Binding the FZ domain of mouse Frizzled-6 is a problem of mixed chemistry. The site presents hydrophobic side chains among charged ones and exposed backbone, so an antibody must cover nonpolar surface while compensating the polar groups it shields from water. Every structure and outcome described here was computed, and none was measured.

The target sequence was: HSLFTCEPITVPRCMKMTYNMTFFPNLMGHYDQGIAAVEMGHFLHLANLECSPNIEMFLCQAFIPTCTEQIHVVLPCRKLCEKIVSDCKKLMDTFGIRWPEELECNRLPHCDDT

The starting antibody Fv was: VH: QVQLVQSGAEVKKPGASVKVSCKASGYTFTSHNINWVRQAPGQGLEWMGWIVPNYGLTNYAQKVQGRVTMTADTSTSTAYMDLRSLRSDDTAVYYCARLIISFYLDGLDVWGQGTTVTVSS VL: DIVMTQTPLSLSVTPGQPASISCKSSQSVQFYPGNNFLYWYLQKPGQPPQLLIYKASNRASGVPDRFSGSGSGTDFTLKISRVEAEDVGIYYCMQLFEVPFTFGQGTKVEIK

Here is the predicted structure of the unmutated complex.
């Protein structure tokens, strides 16, 4: 019942973001926070690599996107994605870890879009 | 419990091939990498390469590049290391070891018991 | 290739006394501040290596608290606060920063 309507974040891992409201669907087509949290769990190994300080913020922005009551939230931006991939490329190559196809940077908007 | 169980000792002549198996149990085989490490008699440890069982990607140490093939059978949770064109300096104990990559990078946390390969004429 | 250099290569220790092993890498094994891809293993006689320390300073499950790791970048140390008979074997450092993964030469620890 909350599609396209801002709601409070209930996913514990994303409660320390600079935003406290989210909306659905997200980039991956998830329609509630429960489903998004389960699916985000499949990518938490990227955060645990600790190769970039912004990975957890990026995952939360992608799966639990920010929202305001007046403006629907913008997806995580391409430059942030590109920085994380760049920071982690050596480590991902070292261990044979692939960046998720669902989060390919070229699918994300530019940071200066409004 | 997490286990890696390797195939038994092998005696080979120069020029032959050996295929060592490493059967995993107690964890999700496709979630972690398998590394192969060898140890010549009285010597230190030498990394040979790894395989990502989920999609068969490999990375081989240059010293064995061209002579080694690492494979994984996800239906049996078994990794294999095939070393060809054996030389006397390939005499070693060969270990498989799990490299944890999900959640924390704990390194090579579980090792097989080792497989002795002796290459002699 | 990253060269891992251990010193000393051999230690003879009186039971109950401390031991310290140095491992130096030819280049930094740090991806991000506080994230050093340096690992310590013990190979007891006739056994496969076993993990002691991961990421420079974290003890693996079941490893006694007399083992501690420290260091960053290129200089790392394994300390055993009170050596026991069961600690006999060869200690290796290993880097997981880049392929090929490489080990130190090993440090043989014996009871005197």
């Amino acid at each position: 019942h909350s599609l396209f309507t801002c709601e409070p974040i209930t996913v514990p891992r994303c409660m320390k973001m600079t935003y406290n409201m989210t909306f659905f669907p997200n980039l991956m087509g998830h329609y509630d926070q429960g489903i998004a949290a389960v699916e985000m769990g499949h990518f938490l190994h990227l955060a645990n690599l600790e190769c970039s300080p912004n990975i957890e913020m990026f995952l939360c922005q992608a799966f639990i996107p920010t929202c305001t009551e007046q403006i629907h939230v913008v997806l995580p931006c391409r430059k942030l994605c590109e920085k994380i991939v760049s920071d982690c490329k050596k480590l991902m190559d070292t261990f044979g870890i692939r960046w998720p196809e669902e989060l390919e940077c070229n699918r994300l908007p530019h940071c200066d879009d409004t | 419990q997490v286990q890696l169980v390797q195939s038994g000792a092998e005696v080979k002549k120069p020029g032959a091939s050996v295929k060592v198996s490493c059967k995993a149990s107690g964890y999700t085989f496709t979630s972690h990498n398998i590394n192969w490490v060898r140890q010549a008699p009285g010597q230190g440890l030498e990394w040979m390469g790894w395989i990502v069982p989920n999609y068969g990607l490999t990375n081989y140490a240059q010293k064995v590049q061209g002579r080694v093939t690492m494979t994984a059978d996800t239906s049996t949770s078994t990794a294999y290391m095939d070393l060809r064109s054996l030389r006397s300096d390939d005499t070693a104990v060969y270990y498989c070891a799990r490299l944890i990559i999900s959640f924390y990078l704990d390194g090579l946390d579980v090792w097989g018991q080792g497989t002795t390969v002796t290459v002699s004429s | 290739d990253i060269v891992m250099t251990q010193t000393p290569l051999s230690l003879s220790v009186t039971p109950g006394q401390p031991a310290s092993i140095s491992c130096k890498s030819s280049q930094s094994v740090q991806f991000y501040p506080g994230n050093n891809f340096l690992y310590w293993y013990l190979q007891k006689p006739g056994q496969p290596p076993q993990l002691l320390i991961y990421k420079a300073s974290n003890r693996a499950s079941g490893v006694p608290d007399r083992f501690s790791g420290s260091g960053s970048g290129t200089d790392f140390t394994l300390k055993i606060s009170r050596v026991e008979a069961e600690d006999v074997g060869i200690y290796y450092c290993m880097q997981l920063f880049e392929v090929p993964f490489t080990f130190g030469q090993g440090t043989k620890v014996e009871i005197k």

HC and LC mark the antibody's heavy and light chains, and residues without a prefix belong to the target. Numbering runs sequentially along each chain. Each variant was built on, and compared with, the best design so far, called the template.

Initially, Phe95 was surrounded by HC Trp50, HC Leu99, HC Ile101, HC Leu105, LC Phe37, LC Leu96 and LC Phe101. HC Asn33 hydrogen-bonded to its backbone, and LC Glu98 formed a salt bridge with Lys90.

HC Tyr55→Asp/HC Leu105→Gln left predicted binding about the same. In CDR-H2, aspartate kept the tyrosine's contact with Arg98 and added a salt bridge, while in CDR-H3, glutamine gave up the leucine's packing against Leu49 and Phe95. Gain and loss may have cancelled.

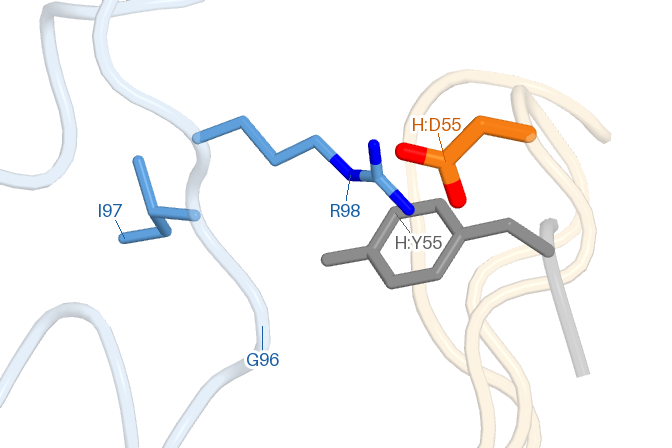
HC Tyr55→Asp is shown with Gly96, Ile97 and Arg98, the old side chain in gray, the new in orange and target residues in blue. Each close-up shows one of several predicted models, with close polar atoms joined by dashes; a bond that most other predictions lack is treated as absent in the text.

LC Tyr32→Leu/LC Glu98→Trp was predicted to impair binding severely. The tyrosine had only grazed Glu50, whereas the glutamate had paired with Lys90. Losing that charge pair is a plausible cause, but the complex could not be modelled reliably and neither mutation was tested alone.

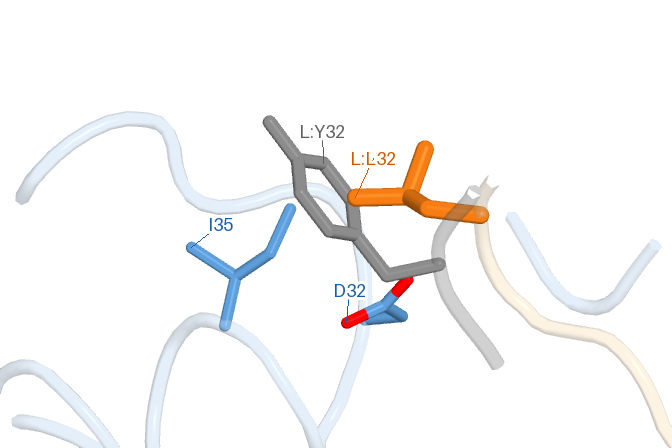
LC Tyr32→Leu is shown with target Asp32 and Ile35, the old binder overlaid on the new pose.

With HC Asn33→Ser/HC Phe103→Gln, expected affinity hardly moved. Serine lost the hydrogen bond to the Phe95 backbone. Glutamine lay against Asn48 and hydrogen-bonded to it, where phenylalanine had offered just a backbone bond.

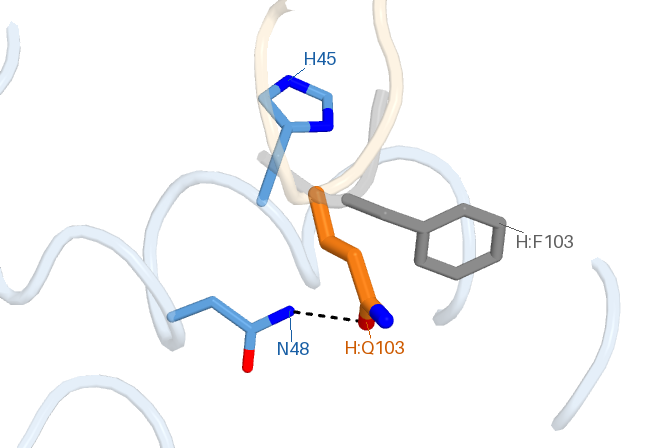
HC Phe103→Gln appears with His45 and Asn48.

HC Tyr55→Asp/HC Leu105→Asp made little difference to predicted stability. The Arg98 salt bridge again formed while the leucine's hydrophobic contacts disappeared, suggesting the same trade as before.

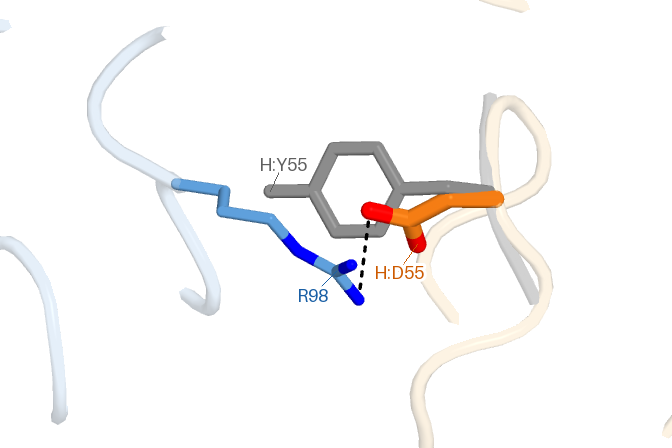
HC Tyr55→Asp is drawn with Arg98, the old binder overlaid on the new pose.

HC Asn54→Tyr/HC Phe103→Glu improved the modelled interface and became the template. The asparagine had lacked a steady partner, but the larger tyrosine reached His42 and hydrogen-bonded to Glu39. Glutamate exchanged the backbone bond to Asn48 for a salt bridge with Arg13. Elsewhere, HC Ser31 engaged His45 and HC Ile101 engaged His45 and Asn48, while HC Leu105 released Leu49 and Phe95. Either mutation, or both, could have supplied the benefit.

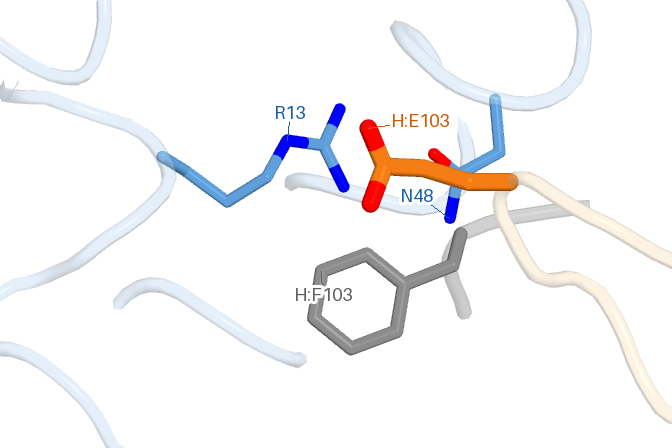
HC Phe103→Glu is shown with Arg13 and Asn48, the old binder overlaid on the new pose.

HC Trp50→Asn was predicted to be roughly neutral. Asparagine lost the indole's packing against Thr94, Phe95 and Gly96, along with its bond to the Thr94 backbone. New contacts from HC Tyr55 to Ile97 and Arg98 may have compensated, though they hardly explain so much tolerance.

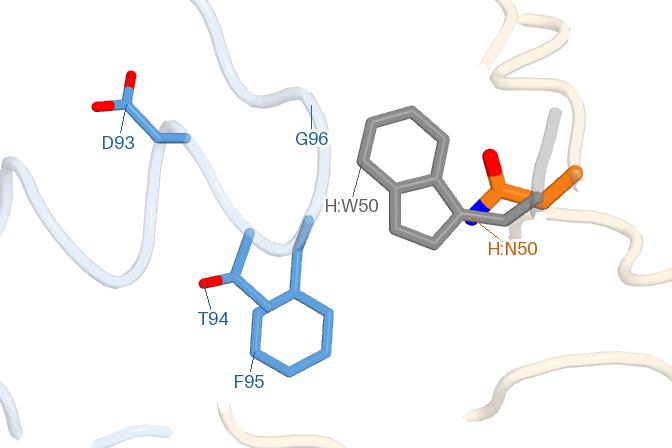
HC Trp50→Asn appears with Asp93, Thr94, Phe95 and Gly96.

After HC Ser31→Gln/LC Phe101→Ser, predicted binding was essentially unchanged. Glutamine kept the backbone bond to His45 and reached the Val38 backbone. Serine abandoned the aromatic ring's contacts with Thr94 and Phe95, while LC Val99 settled against Thr94.

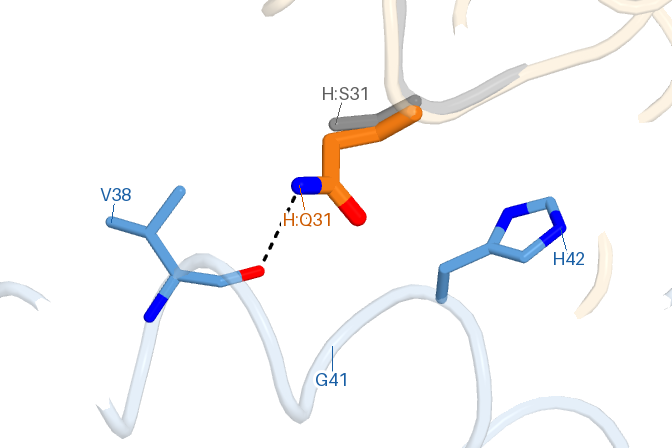
HC Ser31→Gln is drawn with Val38, Gly41 and His42.

HC Leu57→Arg/LC Leu96→Glu had no clear effect on expected affinity. Arginine still touched Gly96 but brought positive charge near Arg98, and glutamate only brushed Phe95, against which leucine had packed. The contacts do not explain why these changes were tolerated.

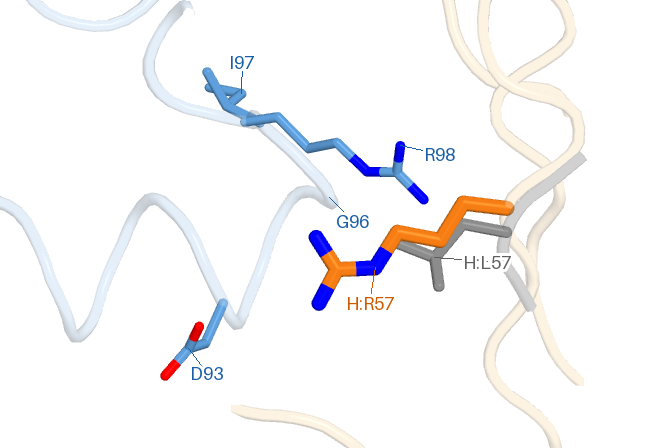
HC Leu57→Arg is shown with Asp93, Gly96, Ile97 and Arg98.

HC Asp106→Glu/LC Tyr32→Lys was predicted to stabilize the complex slightly, and both mutations were carried forward. The longer glutamate just reached Asn48 and Leu49, where aspartate had made no steady contact. Lysine kept the tyrosine's bond to the Glu50 backbone without its packing. HC Tyr55 also gained a bond to the Arg98 backbone, but the small benefit had no obvious single source.

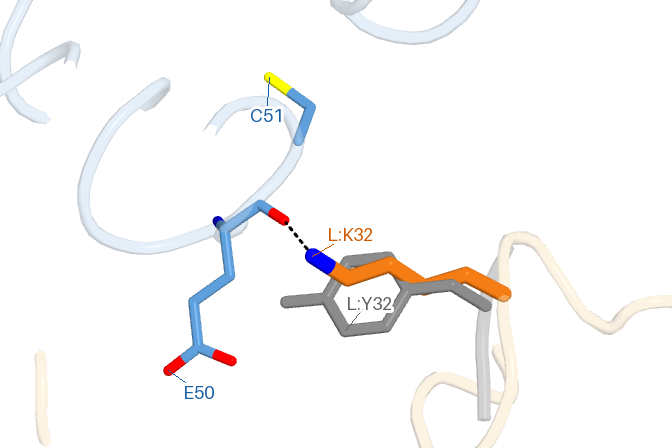
LC Tyr32→Lys appears with Glu50 and Cys51.

With HC Asn33→Ala/HC Ile101→Gly, the modelled interface deteriorated sharply. Alanine lost the bond to the Phe95 backbone. Glycine kept a backbone bond to His45 but lost the one to Asn48, together with packing against His45, Leu49 and Phe95. Since an earlier variant had tolerated losing the HC Asn33 bond, removal of the isoleucine was the likelier cause, perhaps also by loosening CDR-H3.

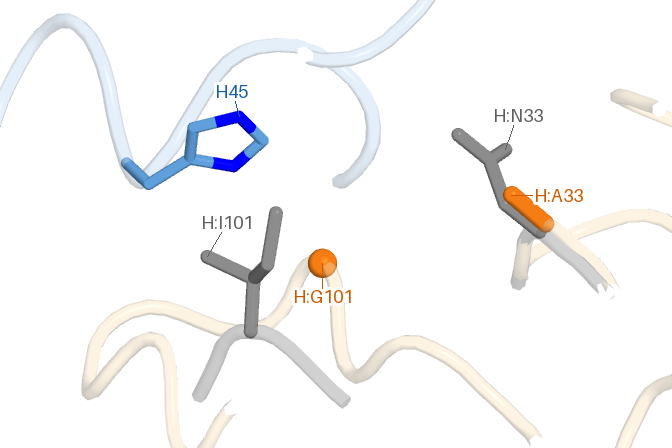
HC Asn33→Ala/HC Ile101→Gly is shown with His45, the old binder overlaid on the new pose.

HC Val52→Asn/HC Ser102→Asn left predicted stability much as it was. At HC position 52, a hydrogen bond to the Gly96 backbone replaced nonpolar contact with that residue, possibly an even exchange. HC position 102 remained at the fringe of Asn48.

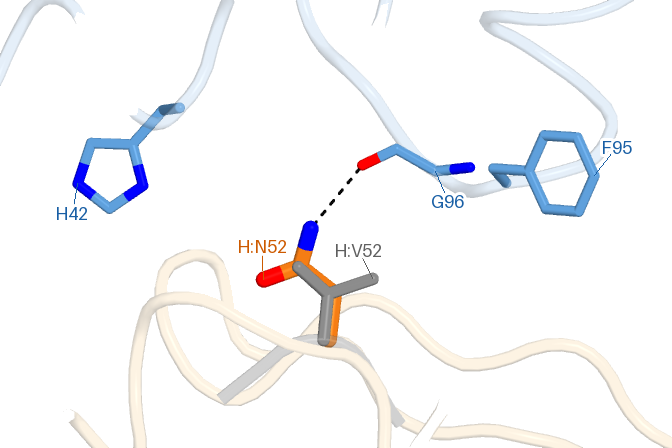
HC Val52→Asn is drawn with His42, Phe95 and Gly96.

HC Ser31→Asp/HC Glu103→Arg was expected to reduce affinity. Aspartate preserved the bond to His45, which uses the antibody's backbone. Arginine lost the glutamate's packing and salt bridge with Arg13 and merely skimmed Asn48.

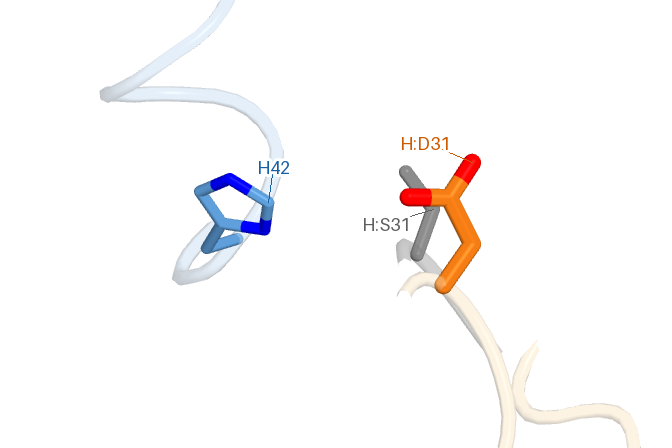
HC Ser31→Asp appears with His42.

HC Glu103→Arg alone was also predicted to impair binding, so this mutation sufficed for a penalty. The Arg13 contacts vanished again, as did hydrogen bonds from HC Ile101 to Asn48, HC Tyr55 to Arg98 and LC Asn35 to Leu49. A positive side chain probably suited the neighbourhood of Arg13 poorly, and a new salt bridge between LC Lys32 and Glu50 did not make up the loss.

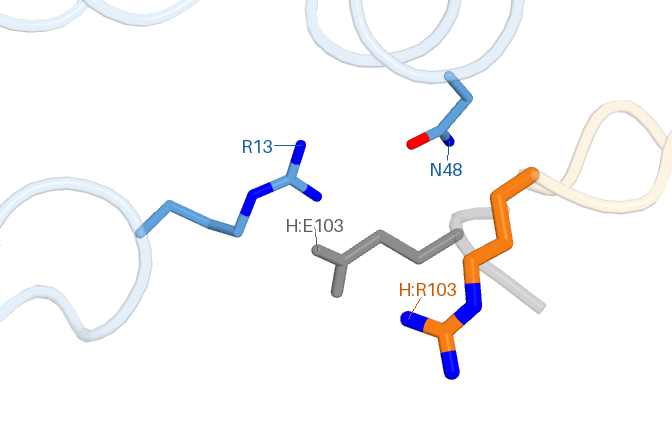
HC Glu103→Arg is shown with Arg13 and Asn48.

HC Leu99→Gln was predicted to destabilize the complex. Glutamine still lay against Phe95, but placing an amide there probably carried a desolvation cost that leucine avoided. Backbone bonds from HC Ser31 to His45 and HC Ile101 to Asn48 were also lost as the CDR-H3 contacts rearranged.

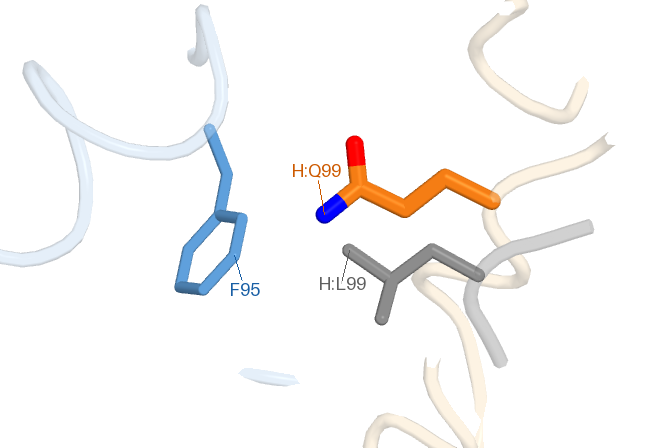
HC Leu99→Gln is drawn with Phe95.

HC His32→Thr/LC Phe101→Leu made the modelled interface deteriorate greatly. Threonine lost a faint contact with His45, and leucine left Phe95 and scarcely reached Thr94. HC Trp50 also stopped packing against Thr94 and Phe95. Because serine had been tolerated at LC position 101 in another pairing, loss of the ring alone seems an incomplete explanation.

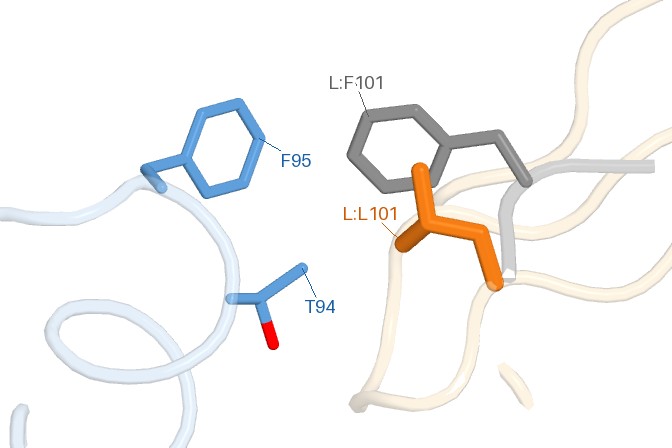
LC Phe101→Leu appears with Thr94 and Phe95.

For HC Ser102→Thr, expected affinity stayed about level. Both residues made only marginal contact with Asn48, consistent with a peripheral position, although neighbouring HC Ile101 and HC Glu103 lost some packing.

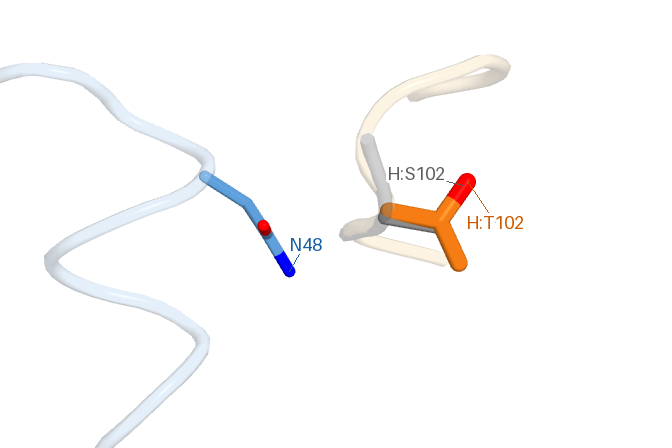
HC Ser102→Thr is shown with Asn48.

HC Tyr55→Asp, now on its own, was expected to enhance affinity and entered the template. Aspartate replaced the tyrosine's contacts with His42 and Arg98 by a salt bridge to Arg98. Adjacent HC Tyr54 gained packing against Glu39 and Phe43, while HC Glu103 lost its salt bridge but still touched Arg13. The earlier HC Leu105 mutations may have masked this benefit, or it may have required HC Tyr54, which those variants lacked.

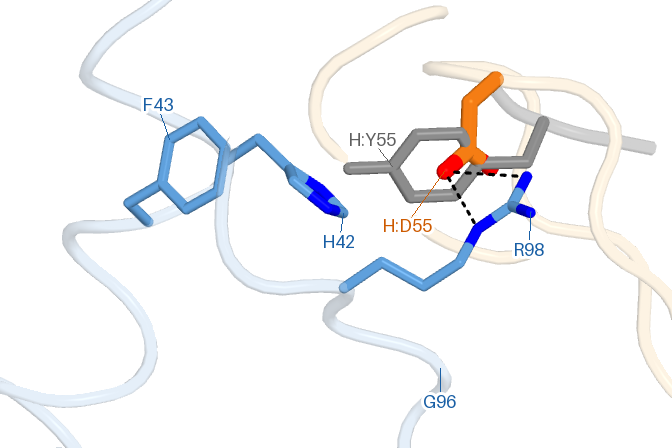
HC Tyr55→Asp is drawn with His42, Phe43, Gly96 and Arg98.

LC Lys55→Phe/LC Phe97→Arg was predicted to destabilize the complex severely. The new phenylalanine rested on Leu49, which lysine had only grazed. Arginine gave up packing against Lys90 and a backbone bond to Thr94, and placed a like charge beside Lys90. The pose shifted, and HC Tyr54 lost Glu39. Repulsion is a reasonable explanation, although the mutations were not separated.

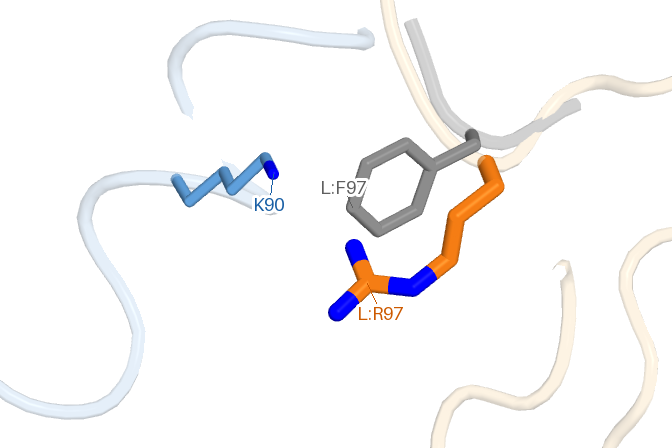
LC Phe97→Arg appears with Lys90.

The best design therefore carried HC Asn54→Tyr/HC Tyr55→Asp/HC Phe103→Glu/HC Asp106→Glu/LC Tyr32→Lys, a combination predicted to improve binding greatly over the start.

Its sequence was: VH: QVQLVQSGAEVKKPGASVKVSCKASGYTFTSHNINWVRQAPGQGLEWMGWIVPYDGLTNYAQKVQGRVTMTADTSTSTAYMDLRSLRSDDTAVYYCARLIISEYLEGLDVWGQGTTVTVSS VL: DIVMTQTPLSLSVTPGQPASISCKSSQSVQFKPGNNFLYWYLQKPGQPPQLLIYKASNRASGVPDRFSGSGSGTDFTLKISRVEAEDVGIYYCMQLFEVPFTFGQGTKVEIK

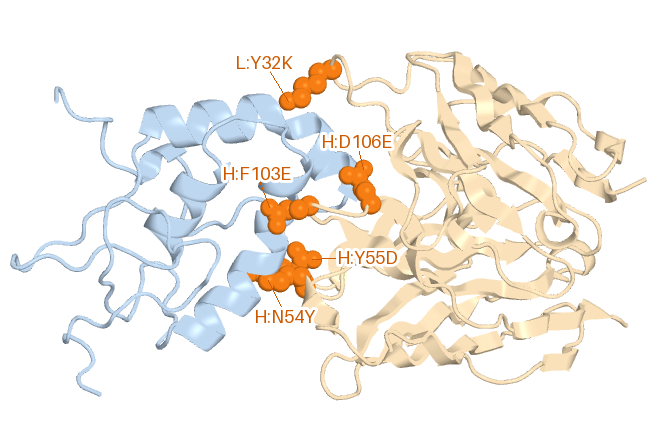
The final complex is shown with the target in pale blue, the binder in pale orange and side chains that differ from the start as orange spheres.

The predictions favored a hydrophobic centre around Phe95, particularly leucine at HC 99 and probably isoleucine at HC 101, which also spanned His45 and Leu49. HC Trp50, LC Leu96 and LC Phe101 lined this centre too, but each was replaceable in one variant. Around it, the preferred design placed tyrosine at HC 54 against Glu39, His42 and Phe43, and phenylalanine at LC 97 against Lys90. Acidic side chains faced the target's basic ones: HC Asp55 at Arg98, HC Glu103 at Arg13 and LC Glu98 at Lys90. Single mutations argued against glutamine at HC 99 and arginine at HC 103. With less certainty about the cause, paired mutations argued against stripping the side chain from HC 101, changing HC His32 and LC Phe101 together, and removing the acid or adding positive charge beside Lys90.